The target is a riboflavin kinase from an unclassified member of Candidatus Altiarchaeales: MGVKIKGVVIPGFNRGAGYVRAYRDKFKDKLGFEPFEGTLNIKLEEGDMEKVKQKISVNIGGFERDGREFGGVGCVPVRVEGIDCCAILPEKSRHKDVVEIIHPFNLSEKLGLRNGDMVEINL

The starting binder is an antibody Fv, numbered sequentially along each chain: VH: QVQLVQSGAEVKKPGASVKLSCKASGFTLDDYDISWVRQAPGQGLEWMGEIFLDIGVANYAQKFQGRVTITADTSTSTAYMELSSLRSEDTAVYYCARQYSEVDTENITKLIQYFDSWGQGTLVTVSS VL: DIQMTQSPSSLSASVGDKVTITCHASQGTYTLLAWYQQKPGKAPKPLIYATSKLQSGVPSRFSGGGSGADYTLTISSLQPEDFATYYCQQSSNDTWTFGQGTKVEIK

Co-folded model of the target and the binder:
């Protein structure tokens, strides 16, 4: 039985599309899908990020492209509002207790989610 | 104690490139995002681009797309901005700035985003 | 992209005057407005963040307010050290945008 956590939809930090674009081929190779160029950003309750980290099942190693270094990324299969998707965790978390979620479709649009909405994440 | 110390003034000819540095101290550089902002003589502030250091991705203002490259070397705690194909209108003071970017705890539908620390600026003069 | 328009572009005032500067955003955004003070030859300094919160070390004669598209910076009693140029700033759609600036000069 998976772990259930709750979080709040928040605005992105102006990086989700660039993040997906930079790692697109790696995500396709490791996860088997081509993500929509954007991320669903969820603010978690204190302590819940550790539960997500414990469920990392796919790792993308750091790599170099065009003379630039890109860090490693952990990937966690999750279910959000009944939809199978993937939480992505850069090796170094920049924003406290924020998880970014990718999917082939724009999840906010598909699920009708707006900033401030509470969502449940099944790990 | 947070400091951003920039490289010295540059004089360049049209068509050249310039690469400026911004050395961070008092904080761990790759825990933050860094922007570059310029100001032509007597003019306002103009944002050029940023780098998200946790993932290594840069994002540029459309006006500078194709001419600007923003990078960083975390082992030396230094961010860089390179501007190519210089023209006389690129004469400006160039600033690096550290971004503060967090969800507003009073209203989680909003972000607090601003530049909480600035370098001293670097004058780049482009003249024939 | 957001366009930020400040009013007035410049003003002359005397020490002790109340000064109000406005900043109009062309569209709404999910980010909160900030204000900077810049003196000639110096880097900008953060003054107000999150619309109304004073940066550390900023005197209480400064205040910020507003919502939606319209914001204000107020100096309740102008001091000699307040003669400077003031900029508002927001971000949206992967872009950081400054107002054109308001120069506050001695009358």
């Amino acid at each position: 039985m998976g772990v259930k956590i709750k979080g709040v939809v928040i605005p992105g930090f102006n990086r989700g599309a660039g993040y997906v674009r930079a790692y697109r081929d790696k995500f396709k190779d490791k996860l088997g899908f081509e993500p929509f160029e954007g991320t669903l950003n969820i603010k978690l309750e204190e302590g819940d990020m550790e539960k997500v980290k414990q469920k990392i099942s796919v790792n993308i190693g750091g790599f170099e492209r065009d003379g630039r270094e890109f860090g490693g990324v952990g990937c966690v299969p999750v279910r959000v509002e009944g939809i199978d998707c993937c939480a992505i965790l850069p090796e170094k978390s920049r924003h406290k207790d924020v998880v970014e979620i990718i999917h082939p479709f724009n999840l906010s649009e598909k699920l009708g989610l707006r900033n401030g909405d509470m969502v449940e994440i099944n790990l | 104690q947070v400091q951003l110390v920039q490289s010295g003034a540059e004089v360049k000819k049209p068509g050249a490139s310039v690469k400026l540095s911004c050395k961070a101290s008092g904080f761990t550089l790759d825990d933050y995002d860094i922007s570059w902002v310029r100001q032509a003589p007597g003019q306002g502030l103009e944002w050029m681009g940023e780098i998200f250091l946790d993932i290594g991705v840069a994002n540029y203002a459309q006006k500078f797309q194709g001419r600007v490259t923003i990078t960083a070397d975390t082992s030396t705690s230094t961010a860089y901005m390179e501007l190519s194909s210089l023209r006389s209108e690129d004469t400006a003071v160039y600033y690096c700035a550290r971004q503060y970017s967090e969800v507003d705890t009073e209203n989680i539908t909003k972000l607090i985003q601003y530049f909480d620390s600035w370098g001293q600026g670097t004058l780049v003069t482009v003249s024939s | 992209d957001i366009q930020m328009t400040q009013s007035p572009s410049s003003l002359s005032a005397s020490v002790g005057d109340k000064v109000t500067i406005t900043c109009h955003a062309s569209q709404g955004t999910y980010t909160l407005l900030a204000w900077y003070q810049q003196k000639p030859g110096k880097a900008p300094k953060p003054l107000i963040y999150a619309t109304s919160k004073l940066q550390s070390g900023v005197p209480s004669r400064f205040s910020g307010g507003g919502s939606g598209a319209d914001y204000t910076l107020t100096i309740s009693s102008l001091q000699p050290e307040d003669f400077a140029t003031y900029y508002c700033q927001q971000s949206s759609n992967d872009t950081w945008t400054f107002g054109q600036g308001t120069k506050v000069e001695i009358k």

Binder residues are labelled heavy or light; all others belong to the target. Heavy CDR-H2 lies against Arg15, Gly18, Tyr19 and Pro90, while CDR-H3 covers a hydrophobic stretch formed by Val8, Ile10, Pro11 and Phe13. Heavy-chain aspartates pair with Arg15, Lys92 and Arg94, and the light chain reaches Pro11 and Asn14. All structures and outcomes here are computed predictions, untested by experiment. Each round edits the parent, the best design so far.

We begin with heavy V57F, whose predicted association with the target is on par with the parent's. The ring keeps valine's contact with Gly18 and extends to Arg21. There seems to be room for it but no gain, and valine stays.

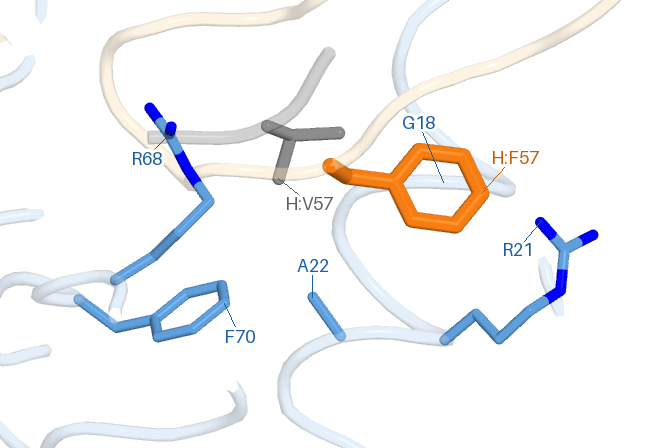
Heavy V57F near Gly18 and Arg21, with the old side chain gray, the new one orange and target residues blue. In every panel, a dashed line is a polar contact in that particular model; some don't hold up in repeat predictions, and the text doesn't count them.

The heavy I108V variant performs far better in the model and becomes the parent. Both side chains rest on Val8, so the local contact hardly explains this. Over in CDR-H2, however, the backbone of heavy Ile55 gains hydrogen bonds to Tyr23 and the Gly71 backbone. Trimming a methyl group may let the whole Fv settle differently.

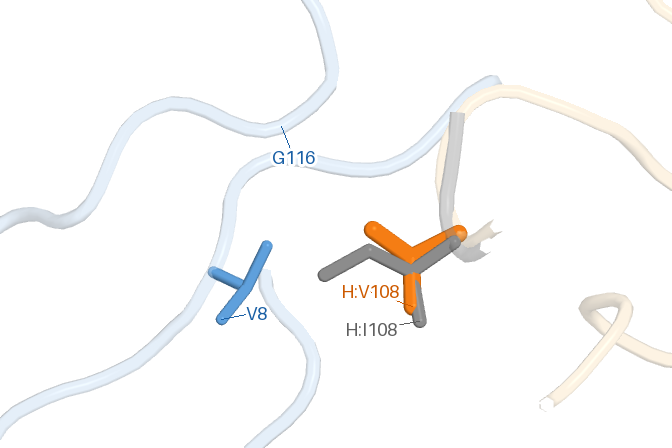
Heavy I108V beside Val8 and Gly116.

Introducing heavy G56Q and Y100F together lowers predicted affinity. Glycine only skims the Arg68–Phe70 strand, whereas glutamine lies against Phe70 and bonds to Arg68 through its backbone. But heavy Ile55 loses its bond to Gly71, and heavy framework residues Tyr60 and Ile70 lose theirs to Arg68. Heavy position 100 makes no lasting contact either way, so I suspect the glutamine, though the edits are not separated.

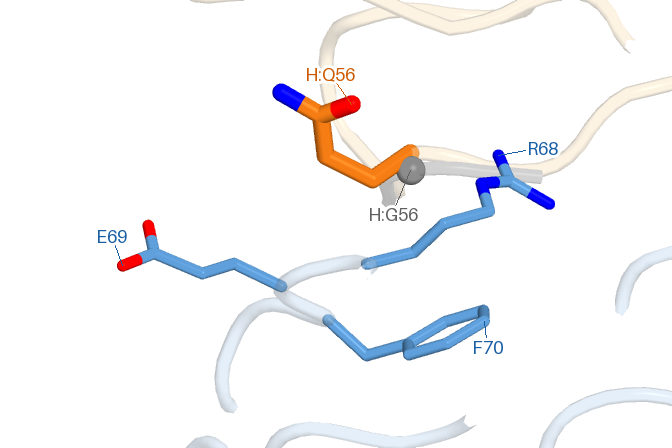
Heavy G56Q alongside Arg68, Glu69 and Phe70.

With heavy I55F, association is strongly disfavored in the prediction. Isoleucine nestles among Arg15, Tyr19, Tyr23 and Pro90. Phenylalanine keeps the rest but loses Tyr23, along with the backbone bonds to Tyr23 and Gly71, and salt bridges rearrange nearby. The rigid ring probably fits this pocket less well than a compact branched chain.

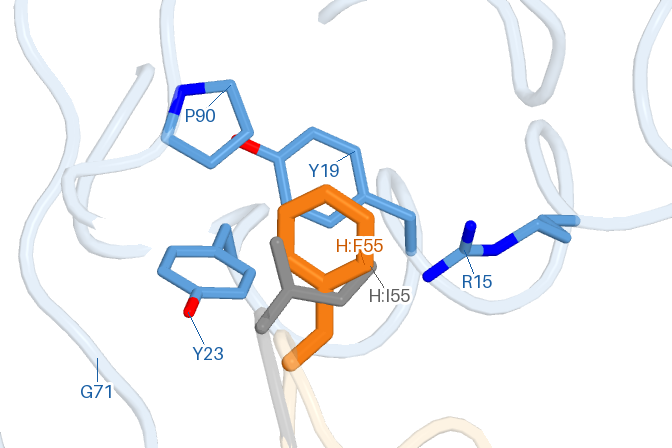
Heavy I55F among Arg15, Tyr19, Tyr23, Gly71 and Pro90.

The heavy Q99W variant is predicted to do far worse than the parent. Glutamine just grazes Arg94, and tryptophan does no more than brush Phe13 and Asn14. Meanwhile heavy Ile55 loses its backbone bonds and heavy Tyr60 releases Arg68, suggesting that bulk at the base of CDR-H3 unseats CDR-H2.

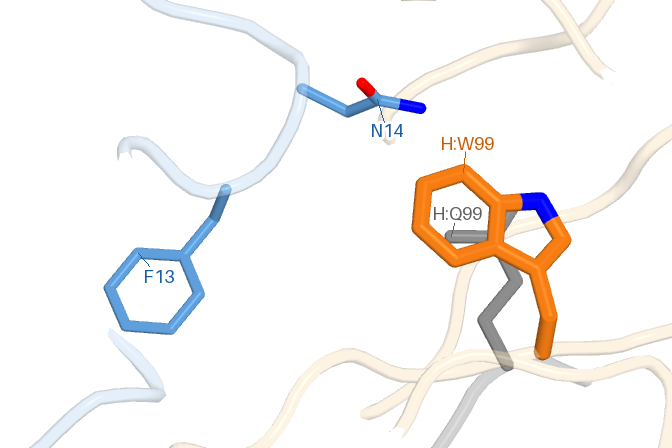
Heavy Q99W near Phe13 and Asn14.

Heavy T109Y sharply lowers predicted affinity. Tyrosine leans on Asn115 as threonine does, finding no new partner. Heavy Ser101 loses its backbone bond to His95, and Arg94 trades heavy Glu102 for heavy Asp54 as a salt-bridge partner. The larger side chain may be displacing CDR-H3.

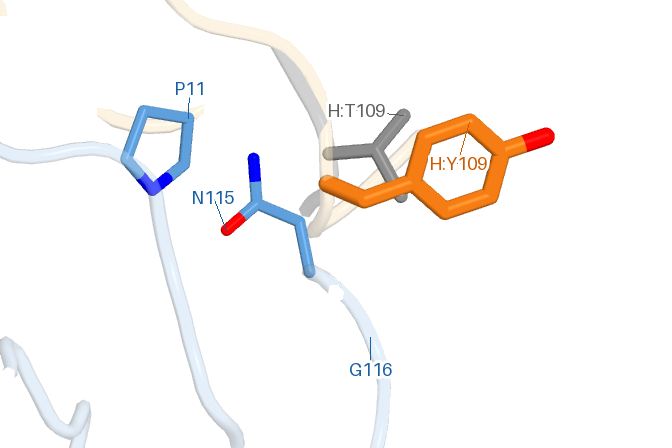
Heavy T109Y beside Pro11, Asn115 and Gly116.

For heavy I55Y, modelled association is strongly disfavored. Tyrosine touches Tyr19, Tyr23 and Pro90, but gives up Arg15 and the backbone bonds, and the heavy framework lets go of Arg68. As with phenylalanine, the likely trouble is shape, which a hydroxyl does not remedy.

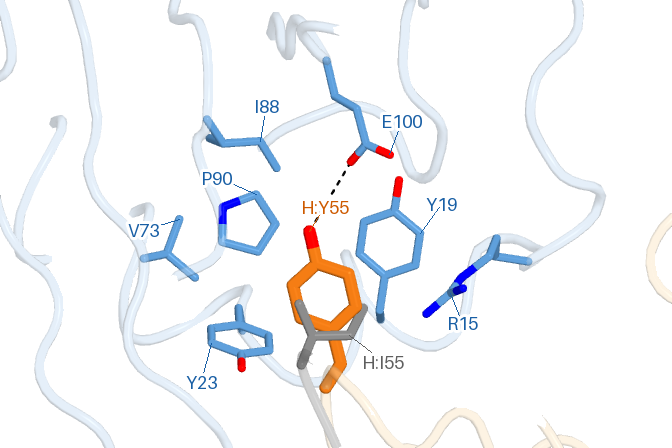
Heavy I55Y among Arg15, Tyr19, Tyr23 and Pro90.

The heavy D54G variant fares far worse in the model. Aspartate forms a salt bridge with Arg15 and lies against Arg94, while glycine scarcely reaches this basic patch. Heavy Ile55 also loses Arg15, and the framework bonds to Arg68 go. The carboxylate plausibly both offsets positive charge and holds Arg15 against the isoleucine.

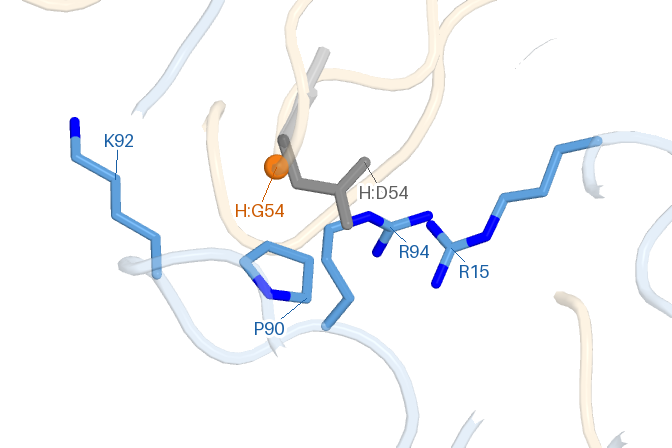
Heavy D54G facing Arg15, Pro90, Lys92 and Arg94.

Combining heavy D54M and I55S greatly lowers predicted affinity. The model cannot place the binder reliably, so there are no new contacts to interpret. Methionine cannot make the Arg15 salt bridge, and serine offers little to a hydrophobic pocket; either could be responsible.

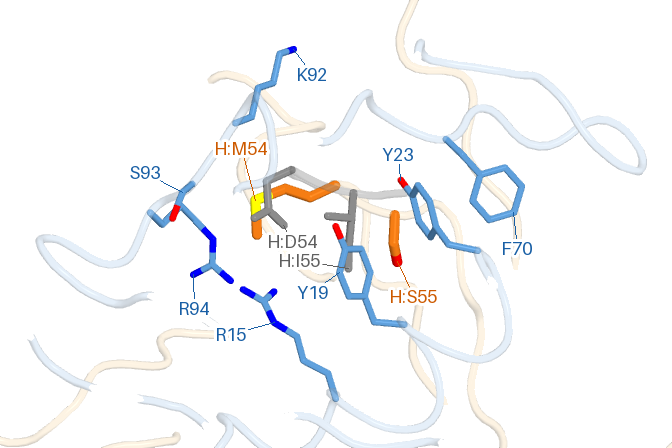
Heavy D54M and I55S near Arg15, Tyr19, Tyr23 and Arg94.

With heavy N59G, predicted association is disfavored relative to the parent. A glancing contact with Asn14 disappears, as does the distant salt bridge from heavy Glu102 to Arg94. The contacts explain little, though glycine may loosen the strand leaving CDR-H2.

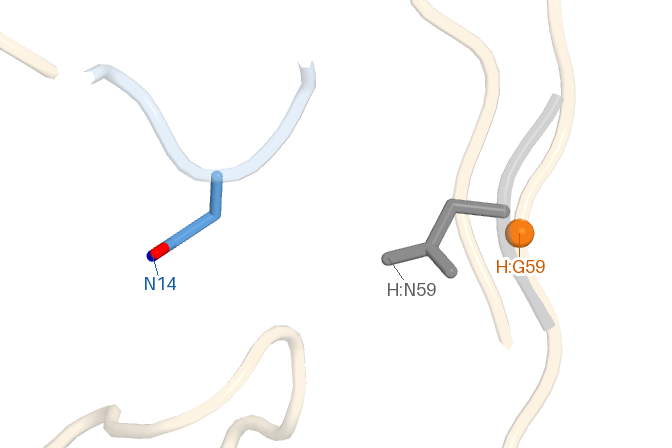
Heavy N59G near Asn14.

The variant carrying heavy V108Y and light Y30N performs better in the model, and both edits go forward. Tyrosine spreads from Val8 onto Ile10 and Lys43, and heavy Val103 shifts from Phe13 toward Lys43. Light Asn30 keeps the Pro11 contact with a smaller side chain. The broader CDR-H3 contact looks appealing, but neither edit can be credited alone.

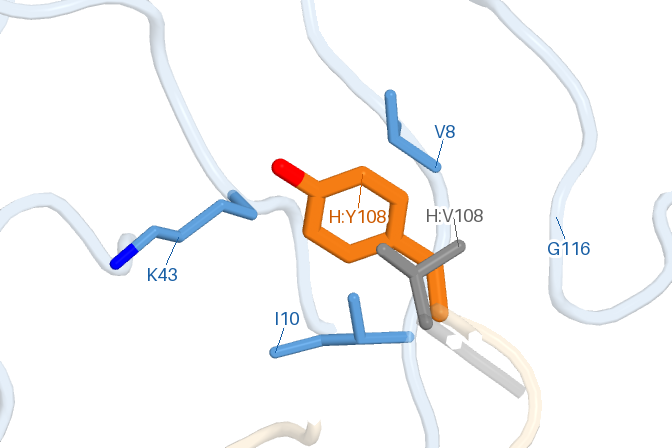
Heavy V108Y with Val8, Ile10 and Lys43.

Introducing heavy S101E and V103I lowers predicted affinity. Glutamate lies against Phe13, an indifferent partner for a charge, and serine's backbone bond to His95 is gone. Isoleucine keeps Ile10 but exchanges Lys43 for Phe13. Despite some gains in CDR-H2, heavy Ile55 loses Arg15 and heavy Asp30 loses Lys92, so the pair appears to shift the interface unfavorably.

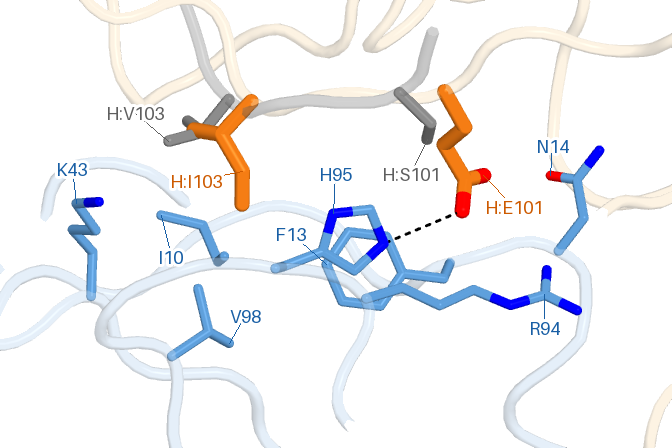
Heavy S101E and V103I near Ile10, Phe13, Lys43 and His95.

With heavy L53N and Y108V, predicted association is favored over the parent, and both are kept. Heavy Asn53 just reaches Lys92, where leucine had no regular partner, and the heavy Gly56 backbone gains a bond to Arg68. The restored valine touches only Val8, so tyrosine's extra reach is dispensable in this setting. A polar residue may suit the basic patch better, but that edit is not isolated.

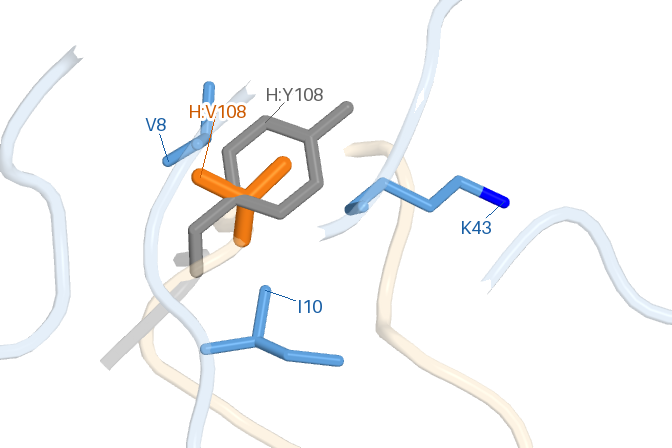
Heavy Y108V with Val8, Ile10 and Lys43.

The variant with heavy F52G and I55Y is predicted to perform far worse. Glycine gives up most of phenylalanine's contact with Arg15. Tyrosine this time keeps the backbone bonds, reaches Val73 and hydrogen-bonds to Tyr19, yet it too loses Arg15. Heavy Gly56 and Ile70 release Arg68, and heavy Val108 leaves Val8. Even a well-connected ring apparently cannot offset these losses.

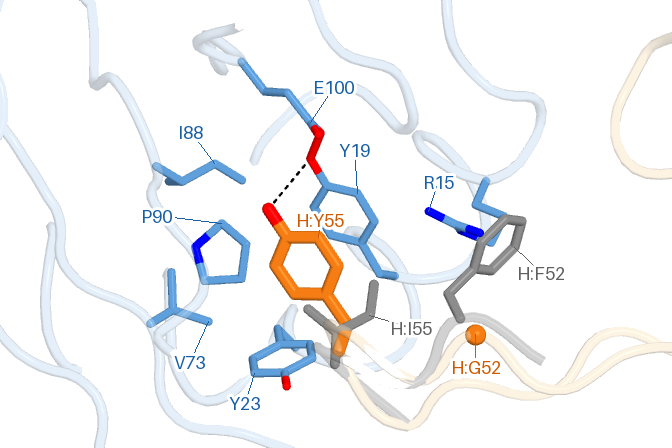
Heavy F52G and I55Y around Arg15, Tyr19, Tyr23 and Val73.

The best design overall carries heavy L53N, heavy I108V and light Y30N. It is predicted to bind far better than the start, with a confidently modelled interface: VH: QVQLVQSGAEVKKPGASVKLSCKASGFTLDDYDISWVRQAPGQGLEWMGEIFNDIGVANYAQKFQGRVTITADTSTSTAYMELSSLRSEDTAVYYCARQYSEVDTENVTKLIQYFDSWGQGTLVTVSS VL: DIQMTQSPSSLSASVGDKVTITCHASQGTNTLLAWYQQKPGKAPKPLIYATSKLQSGVPSRFSGGGSGADYTLTISSLQPEDFATYYCQQSSNDTWTFGQGTKVEIK

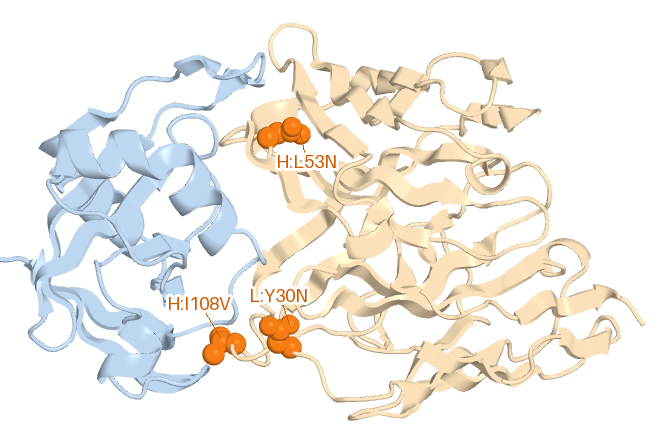
The final complex, with the target pale blue, the binder pale orange and side chains that differ from the start as orange spheres.

The predictions favor a binder anchored by CDR-H2. Heavy position 54 wants an aspartate to pair with Arg15, and heavy 55 a branched aliphatic side chain among Arg15, Tyr19, Tyr23 and Pro90. Keep heavy Phe52 against Arg15, and preserve the hydrogen bonds to Arg68 from heavy Gly56, Tyr60 and Ile70. Heavy 57 accepts valine or phenylalanine.

Along Val8 to Phe13, modest hydrophobic side chains suffice: heavy Val103, Leu111 and Val108, the last preferred to isoleucine. Asparagines at heavy 53 and light 30 belong to the favored combination, though their separate effects are unknown. Avoid aromatic rings at heavy 55, 99 and 109, and glycine at heavy 54 and 59. A new local contact tends to count for little when the anchoring contacts elsewhere slip.